Q: The target is methylated-DNA--protein-cysteine methyltransferase, from bacteria: MFVVDSLIGPLGVSVVEDTVVGVRFGVRPGPAGTHPAAQELAAYFAGELTEFAVPVEMPGGSEFERAVWAEIAKIPYGEMITYGAIATALGDPGAARAVGTACNHNPVPVIVPCHRVVGAGGKMVGFGGGLDRKRKLLELEARVALTRSWG

The starting nanobody, numbered sequentially along its chain: QVQLVESGGGLVQAGGSLRLSCAASESLNSMQVMGWFRQAPGPEREFVATITNLDGETYYRNSVKGRFTISRDNAKNTVYLQMNNMKPEDTAVYYCAAVSYGSDGPGNPKLYWGQGTQVTVSS

Co-folded model of the target and the binder:
Amino acid sequence: MFVVDSLIGPLGVSVVEDTVVGVRFGVRPGPAGTHPAAQELAAYFAGELTEFAVPVEMPGGSEFERAVWAEIAKIPYGEMITYGAIATALGDPGAARAVGTACNHNPVPVIVPCHRVVGAGGKMVGFGGGLDRKRKLLELEARVALTRSWG
Amino acid sequence: QVQLVESGGGLVQAGGSLRLSCAASESLNSMQVMGWFRQAPGPEREFVATITNLDGETYYRNSVKGRFTISRDNAKNTVYLQMNNMKPEDTAVYYCAAVSYGSDGPGNPKLYWGQGTQVTVSS
Repeated sequence: MFVVDSLIGPLGVSVVEDTVVGVRFGVRPGPAGTHPAAQELAAYFAGELTEFAVPVEMPGGSEFERAVWAEIAKIPYGEMITYGAIATALGDPGAARAVGTACNHNPVPVIVPCHRVVGAGGKMVGFGGGLDRKRKLLELEARVALTRSWG
Repeated sequence: QVQLVESGGGLVQAGGSLRLSCAASESLNSMQVMGWFRQAPGPEREFVATITNLDGETYYRNSVKGRFTISRDNAKNTVYLQMNNMKPEDTAVYYCAAVSYGSDGPGNPKLYWGQGTQVTVSS
């Protein structure tokens, strides 16, 4: 595991054979990594990267959780979708709360963008790293979207 | 549809101060981020300052830190840019901008820009 400093605090990044398998919030300070994910995360937090290219594998999870994480992975930079919209896409429109739980269990947050899932009207309901971190991620992406819409 | 109207631009001597206002046609609570951008002569536009909705976190371009202050008044639906100790390099058209997440289900955030106000700093 290596550590990436960020505007949401230190992030612990776990890698197996060049593949990212975990991101953890609020870790102790530790050694910087040489893996490409360190550079991509630094660029993301600088507002310079909108799509991660590093390989990711999502360890564990139920069949439902994996389906939720697959839908999350499709959410473009600067966009948001609702827990209910994911539930509907998975064929179970009553499952919005269960979708929220699956989002909180995301083993690779930031890179797999569960912060882009919100309640109706854009309400921030939950996030595995806490709502302050979620808000900061969304506000970073909003600021970058403003900069890129210029023209 | 949100409209943003800038005011307060004009001519100021180097070392002087100017305050820009940006009135929004809707509540600032529906805007996730608001801010100021500027364009000097040339193709580049640049970020100046942004302020976030809920806790008022501010971000500044390094060249304006300590001289410029962004603030908001939610009761007036207005964002301000107080510009102190101004320099000729600050001469530009200043634009107010906002990101709003509409109530119409999942989708892209809506991006709004004002028409711009000229700021000229004479030496």

A: All structures and binding effects here are computed and would need experiments to confirm them.

Q: Does T52->S + L54->N + P109->L bring stronger predicted binding than the starting template?

A: No, it about matches the template, which stays. In CDR2, S52 hydrogen-bonds to target E139, which threonine only grazed, and N54 rests on target R135 as leucine did. In CDR3, L109 loosens proline's contact with target G78. Gain and loss may cancel.

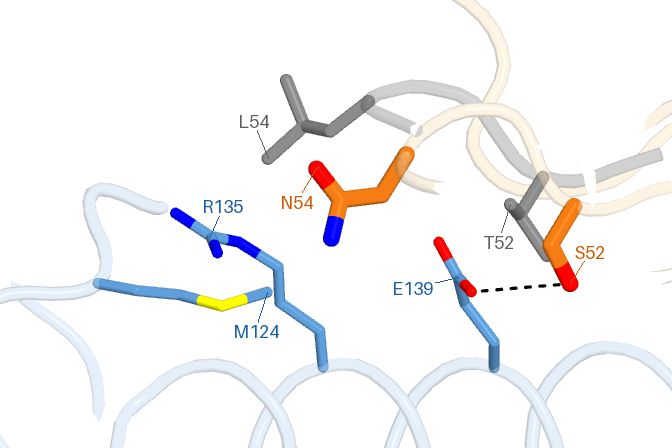
L54->N and T52->S near target R135 and E139, with old side chains gray, new ones orange and target residues blue. Each close-up shows one of several predicted models, with close polar atoms joined by dashes; the text follows the consensus of the predictions, so the two can differ.

Q: How does N108->R stack up against the template?

A: Ahead of it in predicted binding, so it becomes the template. This CDR3 asparagine only lay against target E79; arginine adds a salt bridge, a likely source of the gain. Nearby, binder Y101 gains a hydrogen bond to the backbone of target G78.

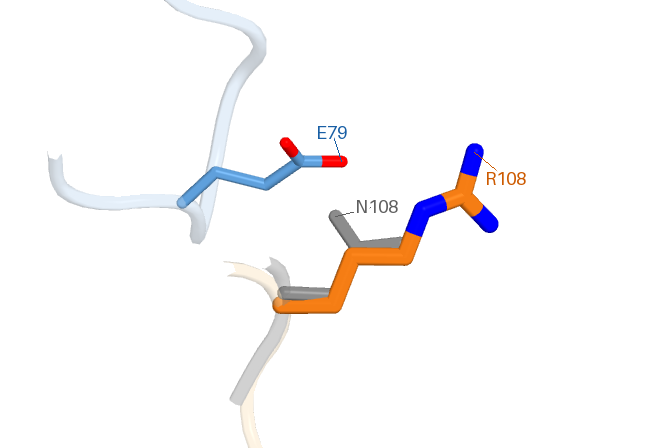
N108->R beside target E79.

Q: Does binding get worse or better with A98->N + Y101->A + P109->N?

A: Worse, the predictions say, so the template stays. Within CDR3, alanine loses Y101's bond to target G78 and most of its contact with M80. N109 bonds to G78 instead, N98 remains marginal to target L146, and the pose shifts. Losing the tyrosine is a plausible cause, though not isolated.

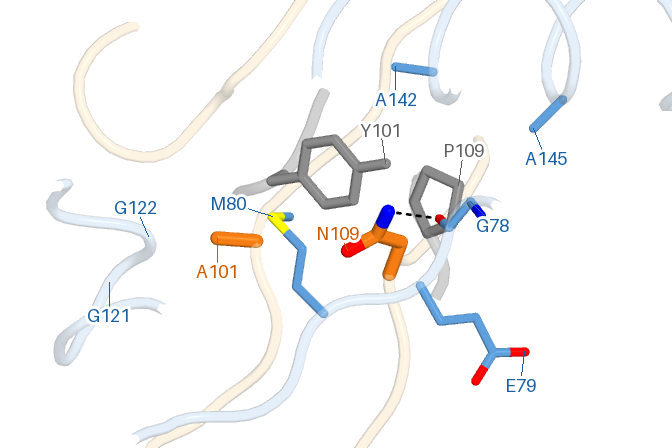
Y101->A and P109->N near target G78, E79 and M80.

Q: Is L54->I + Y59->S predicted to strengthen binding?

A: No, it is level, and neither edit is kept. I54 retains contact with target R135 and a backbone hydrogen bond to E139. Also in CDR2, S59 still meets target R143, suggesting the tyrosine ring is dispensable.

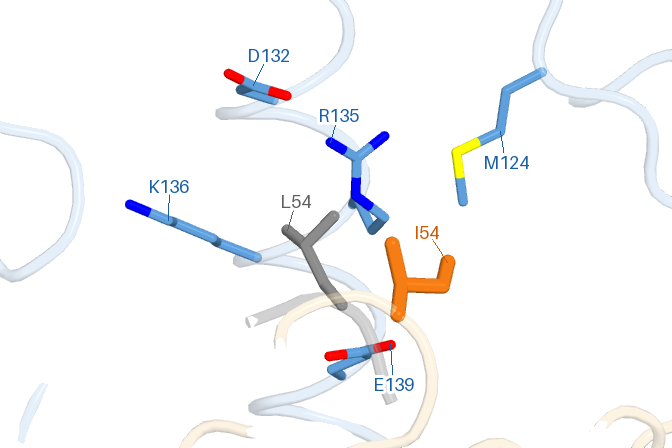
L54->I near target R135 and E139.

Q: How does Y59->Q + A97->V compare with the template?

A: Behind it in predicted binding, and it is dropped. Q59 adds a hydrogen bond to target R143, while V97, at the base of CDR3, meets target L146 as alanine did. However, binder V99 loses target A142, and binder P106 loses target M80 and T82. The branched valine may displace the loop.

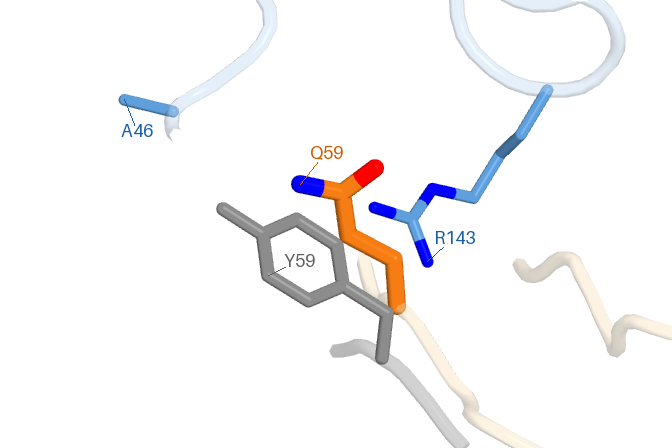
Y59->Q near target R143.

Q: Is binding worse or better with D55->T + P106->H + G107->L?

A: Better, by prediction, and all three enter the template. In CDR2, T55 settles against target R135, where aspartate only brushed K136. In CDR3, H106 trades some of proline's packing for a hydrogen bond to target E79. L107 keeps glycine's backbone bond to target M80 and adds hydrophobic contact with M80 and V118. Binder G105 also gains a backbone bond to target T82. No single edit can take the credit.

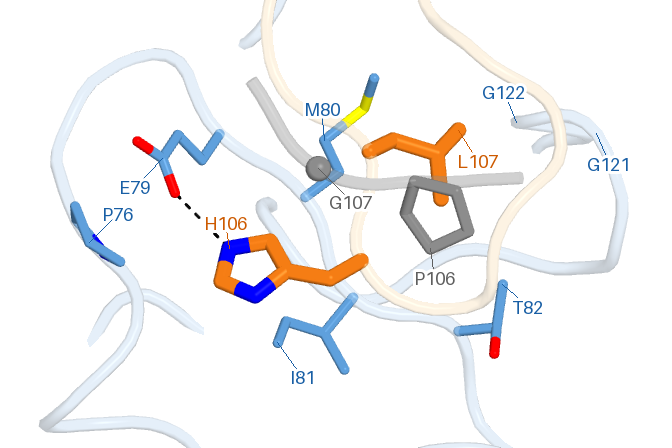
P106->H and G107->L near target E79, M80 and I81, with the old binder laid onto the new pose.

Q: Does G105->S + L111->I give stronger predicted binding?

A: Yes, and both CDR3 edits carry forward. S105 keeps the backbone bond to target T82, and I111 extends leucine's contact from target L146 to S149. Binder T55 leaves target R135 for a backbone bond to E139. Serine may steady the loop, or isoleucine may fit the helix better.

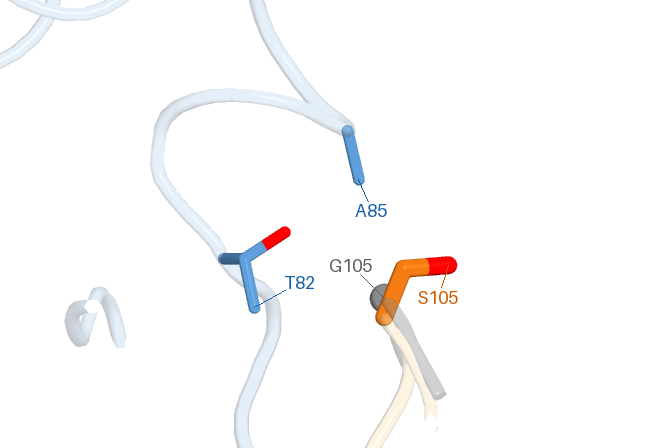
G105->S near target T82 and A85.

Q: Where does A97->I stand against the template?

A: Far behind in predicted binding, so alanine stays. Both residues touch target L146, and the contacts do not explain the drop. Since the valine mutant also fell behind, there is probably little room here for a branched side chain.

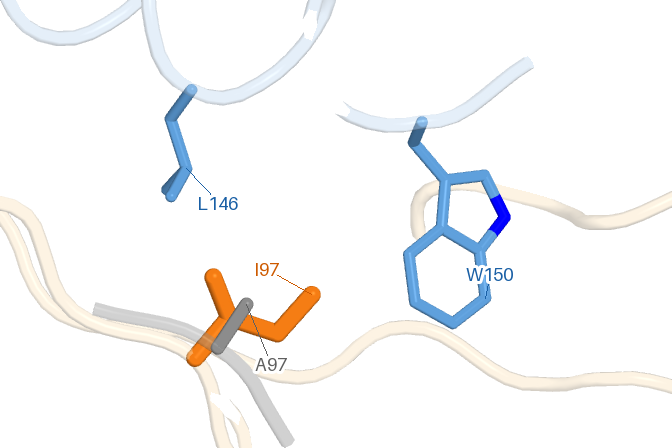
A97->I near target L146 and W150.

Q: Does S105->N make binding worse or better?

A: Most likely neither, by prediction, and serine stays. Asparagine preserves the backbone bond to target T82, adds a side-chain bond to it and reaches target A85. Extra hydrogen bonds can yield little when they merely replace bonds to water.

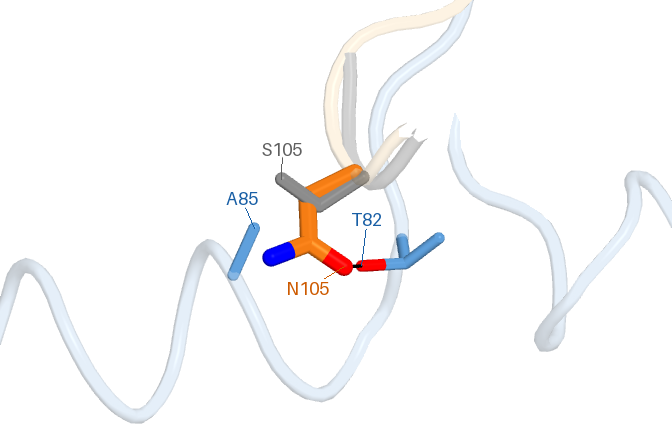
S105->N near target T82 and A85.

Q: Is L107->P expected to bind more strongly than the template?

A: No, predicted binding weakens sharply, and leucine stays. Proline has no backbone NH to donate, and both the backbone bond and close packing with target M80 disappear. Binder Y101 also loses target G78, M80 and A142, suggesting that the disturbance spreads through CDR3.

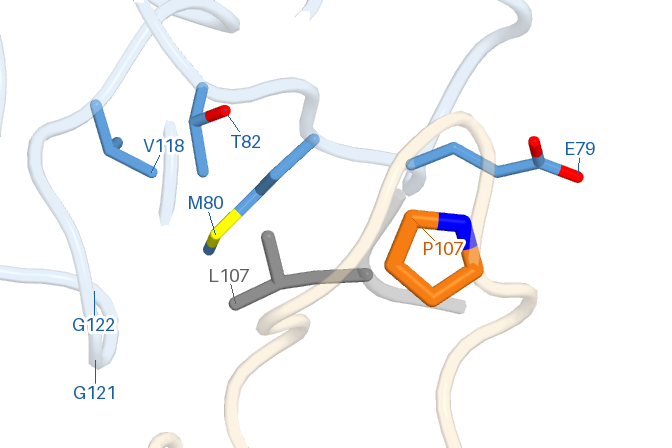
L107->P near target E79 and M80.

Q: How does V99->L stack up?

A: Ahead in predicted binding, making it the new template. This CDR3 valine touched target A142 and L146; leucine reaches A145 too, probably covering that hydrophobic helix face more fully. Elsewhere, binder F47 meets target T147, and binder N53 gains a backbone bond to target E139.

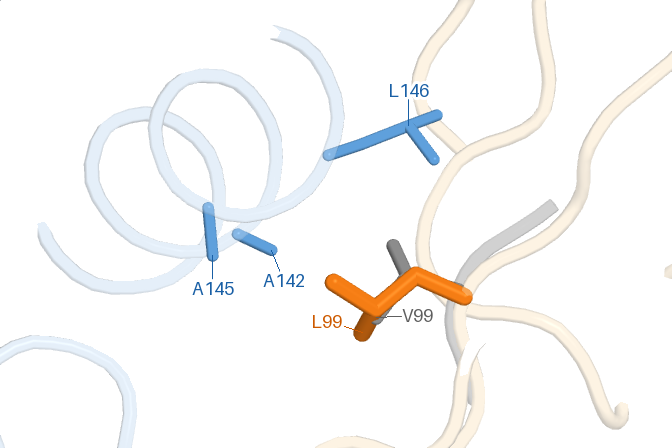
V99->L against target A142, A145 and L146.

Q: Does binding get worse or better with R108->P?

A: Much worse, by prediction, so arginine stays. Proline still touches target E79 but cannot form the salt bridge, and it restricts the backbone. Together with the earlier gain over asparagine, this points to the value of positive charge here.

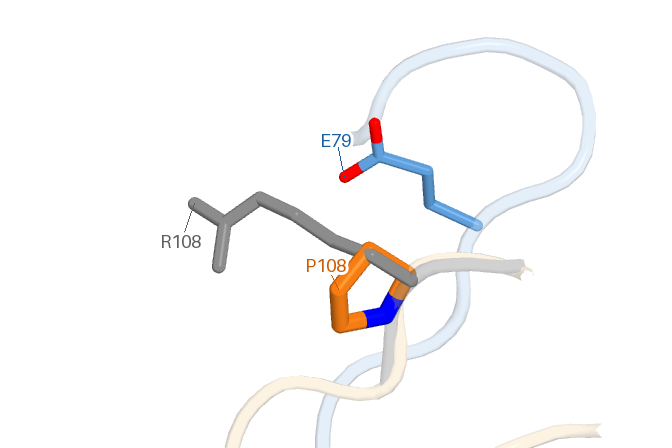
R108->P beside target E79.

Q: Does Y59->A + L107->F strengthen predicted binding?

A: No, it weakens, and the template stands. A59 largely lets go of target R143. F107 keeps the backbone bond to target M80 and spreads onto T82, V118, G121 and G122, but binder H106 loses its bond to target E79. Either the lost R143 contact or crowding by the ring could be responsible.

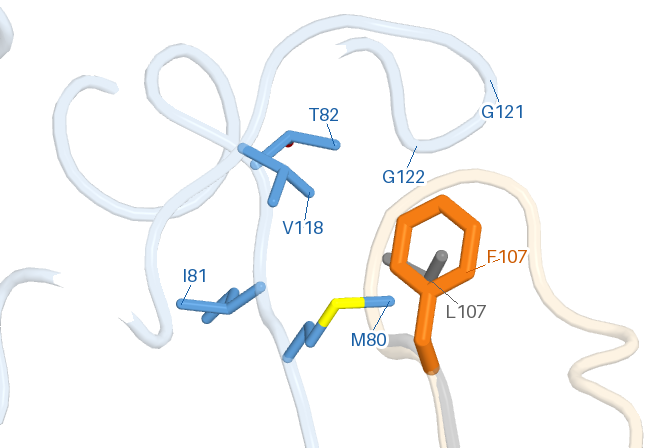
L107->F among target M80, T82, V118, G121 and G122.

Q: How does G35->P + T52->I + D104->N fare against the template?

A: Far behind in the predictions, and it is dropped. The complex cannot be placed reliably, so its contacts are unknown. In the template, G35 in CDR1 and D104 in CDR3 only skim target L146 and T82, respectively, while T52 hydrogen-bonds to target E139. Isoleucine lacks that hydroxyl, and proline could distort the strand at 35, but the cause is unresolved.

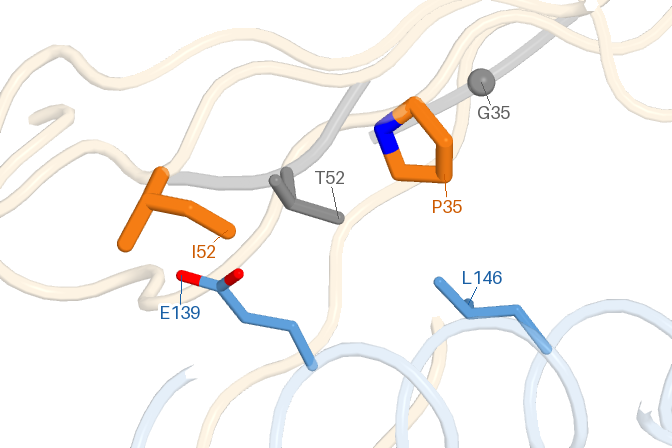
T52->I and G35->P with target E139 and L146.

Q: Is binding worse or better with L54->F?

A: Neither, most likely: the prediction is level, and leucine stays. Phenylalanine keeps the same contacts with target R135 and E139, including the backbone bond. With asparagine and isoleucine also appearing in level mutants, this position seems tolerant.

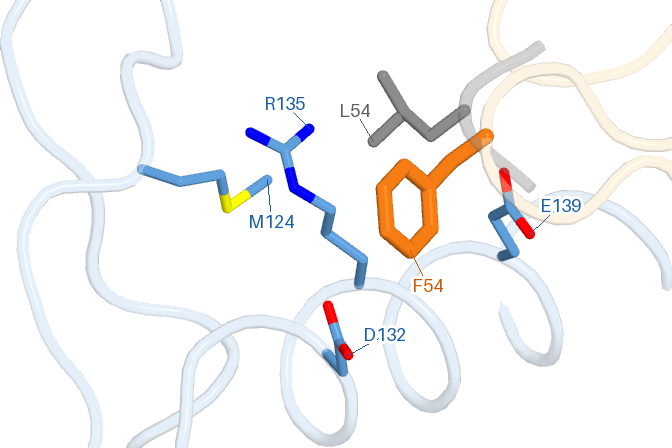
L54->F near target R135 and E139.

Q: Does V33->Q + L107->A bring stronger predicted binding?

A: No, it weakens, and neither edit is kept. In CDR1, Q33 retains target A142 and R143 but loses valine's contact with L146. A107 still bonds to and touches target M80. Binder T52, N53 and L54 lose their hydrogen bonds to target E139, while binder E57 comes near that like charge. Glutamine may unsettle neighboring CDR2, though the smaller side chain at 107 could also contribute.

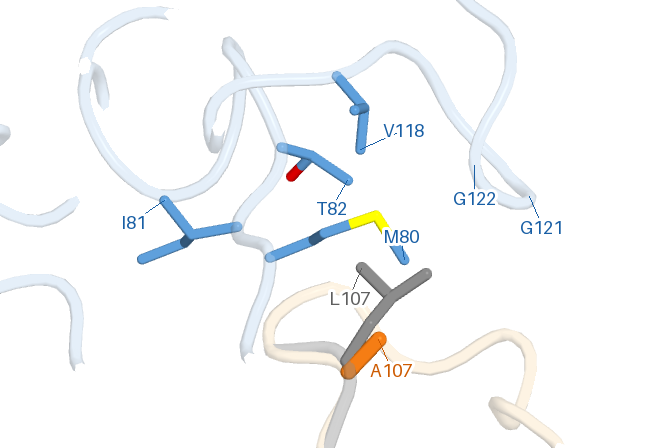
L107->A near target M80 and V118.

Q: Which design is best overall?

A: The last template, carrying D55->T + V99->L + G105->S + P106->H + G107->L + N108->R + L111->I. It is predicted to bind far better than the start, with a confidently modelled interface: QVQLVESGGGLVQAGGSLRLSCAASESLNSMQVMGWFRQAPGPEREFVATITNLTGETYYRNSVKGRFTISRDNAKNTVYLQMNNMKPEDTAVYYCAALSYGSDSHLRPKIYWGQGTQVTVSS

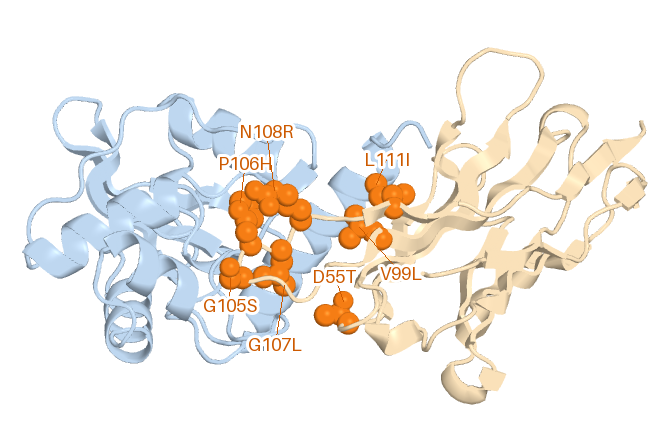
The final complex, target pale blue and binder pale orange, with side chains that differ from the start as orange spheres.

Q: What does this target want from a binder?

A: The predictions favor hydrophobic cover for the target helix around A142, A145 and L146, supplied by binder V33, F37, L99 and I111. Leucine suits 99 better than valine, while 97 is best left as small as alanine.

Along the target loop from G78 to T82, they favor backbone pairing from binder 105 and 107, with leucine at 107 and tyrosine at 101 against target M80. Target E79 favors a positive partner, binder R108, and also takes a hydrogen bond from H106.

Target E139 is met by CDR2 backbone groups and the hydroxyls of binder T52 and T55, so small polar side chains appear to suit those two positions. Binder 54 accepts varied side chains, and 105 takes serine or asparagine.

The predictions argue against proline at 107 or 108, branched bulk at 97 and, less certainly, removing the ring at 101 or disturbing the bonds to target E139. Added contacts alone do not ensure stronger predicted binding.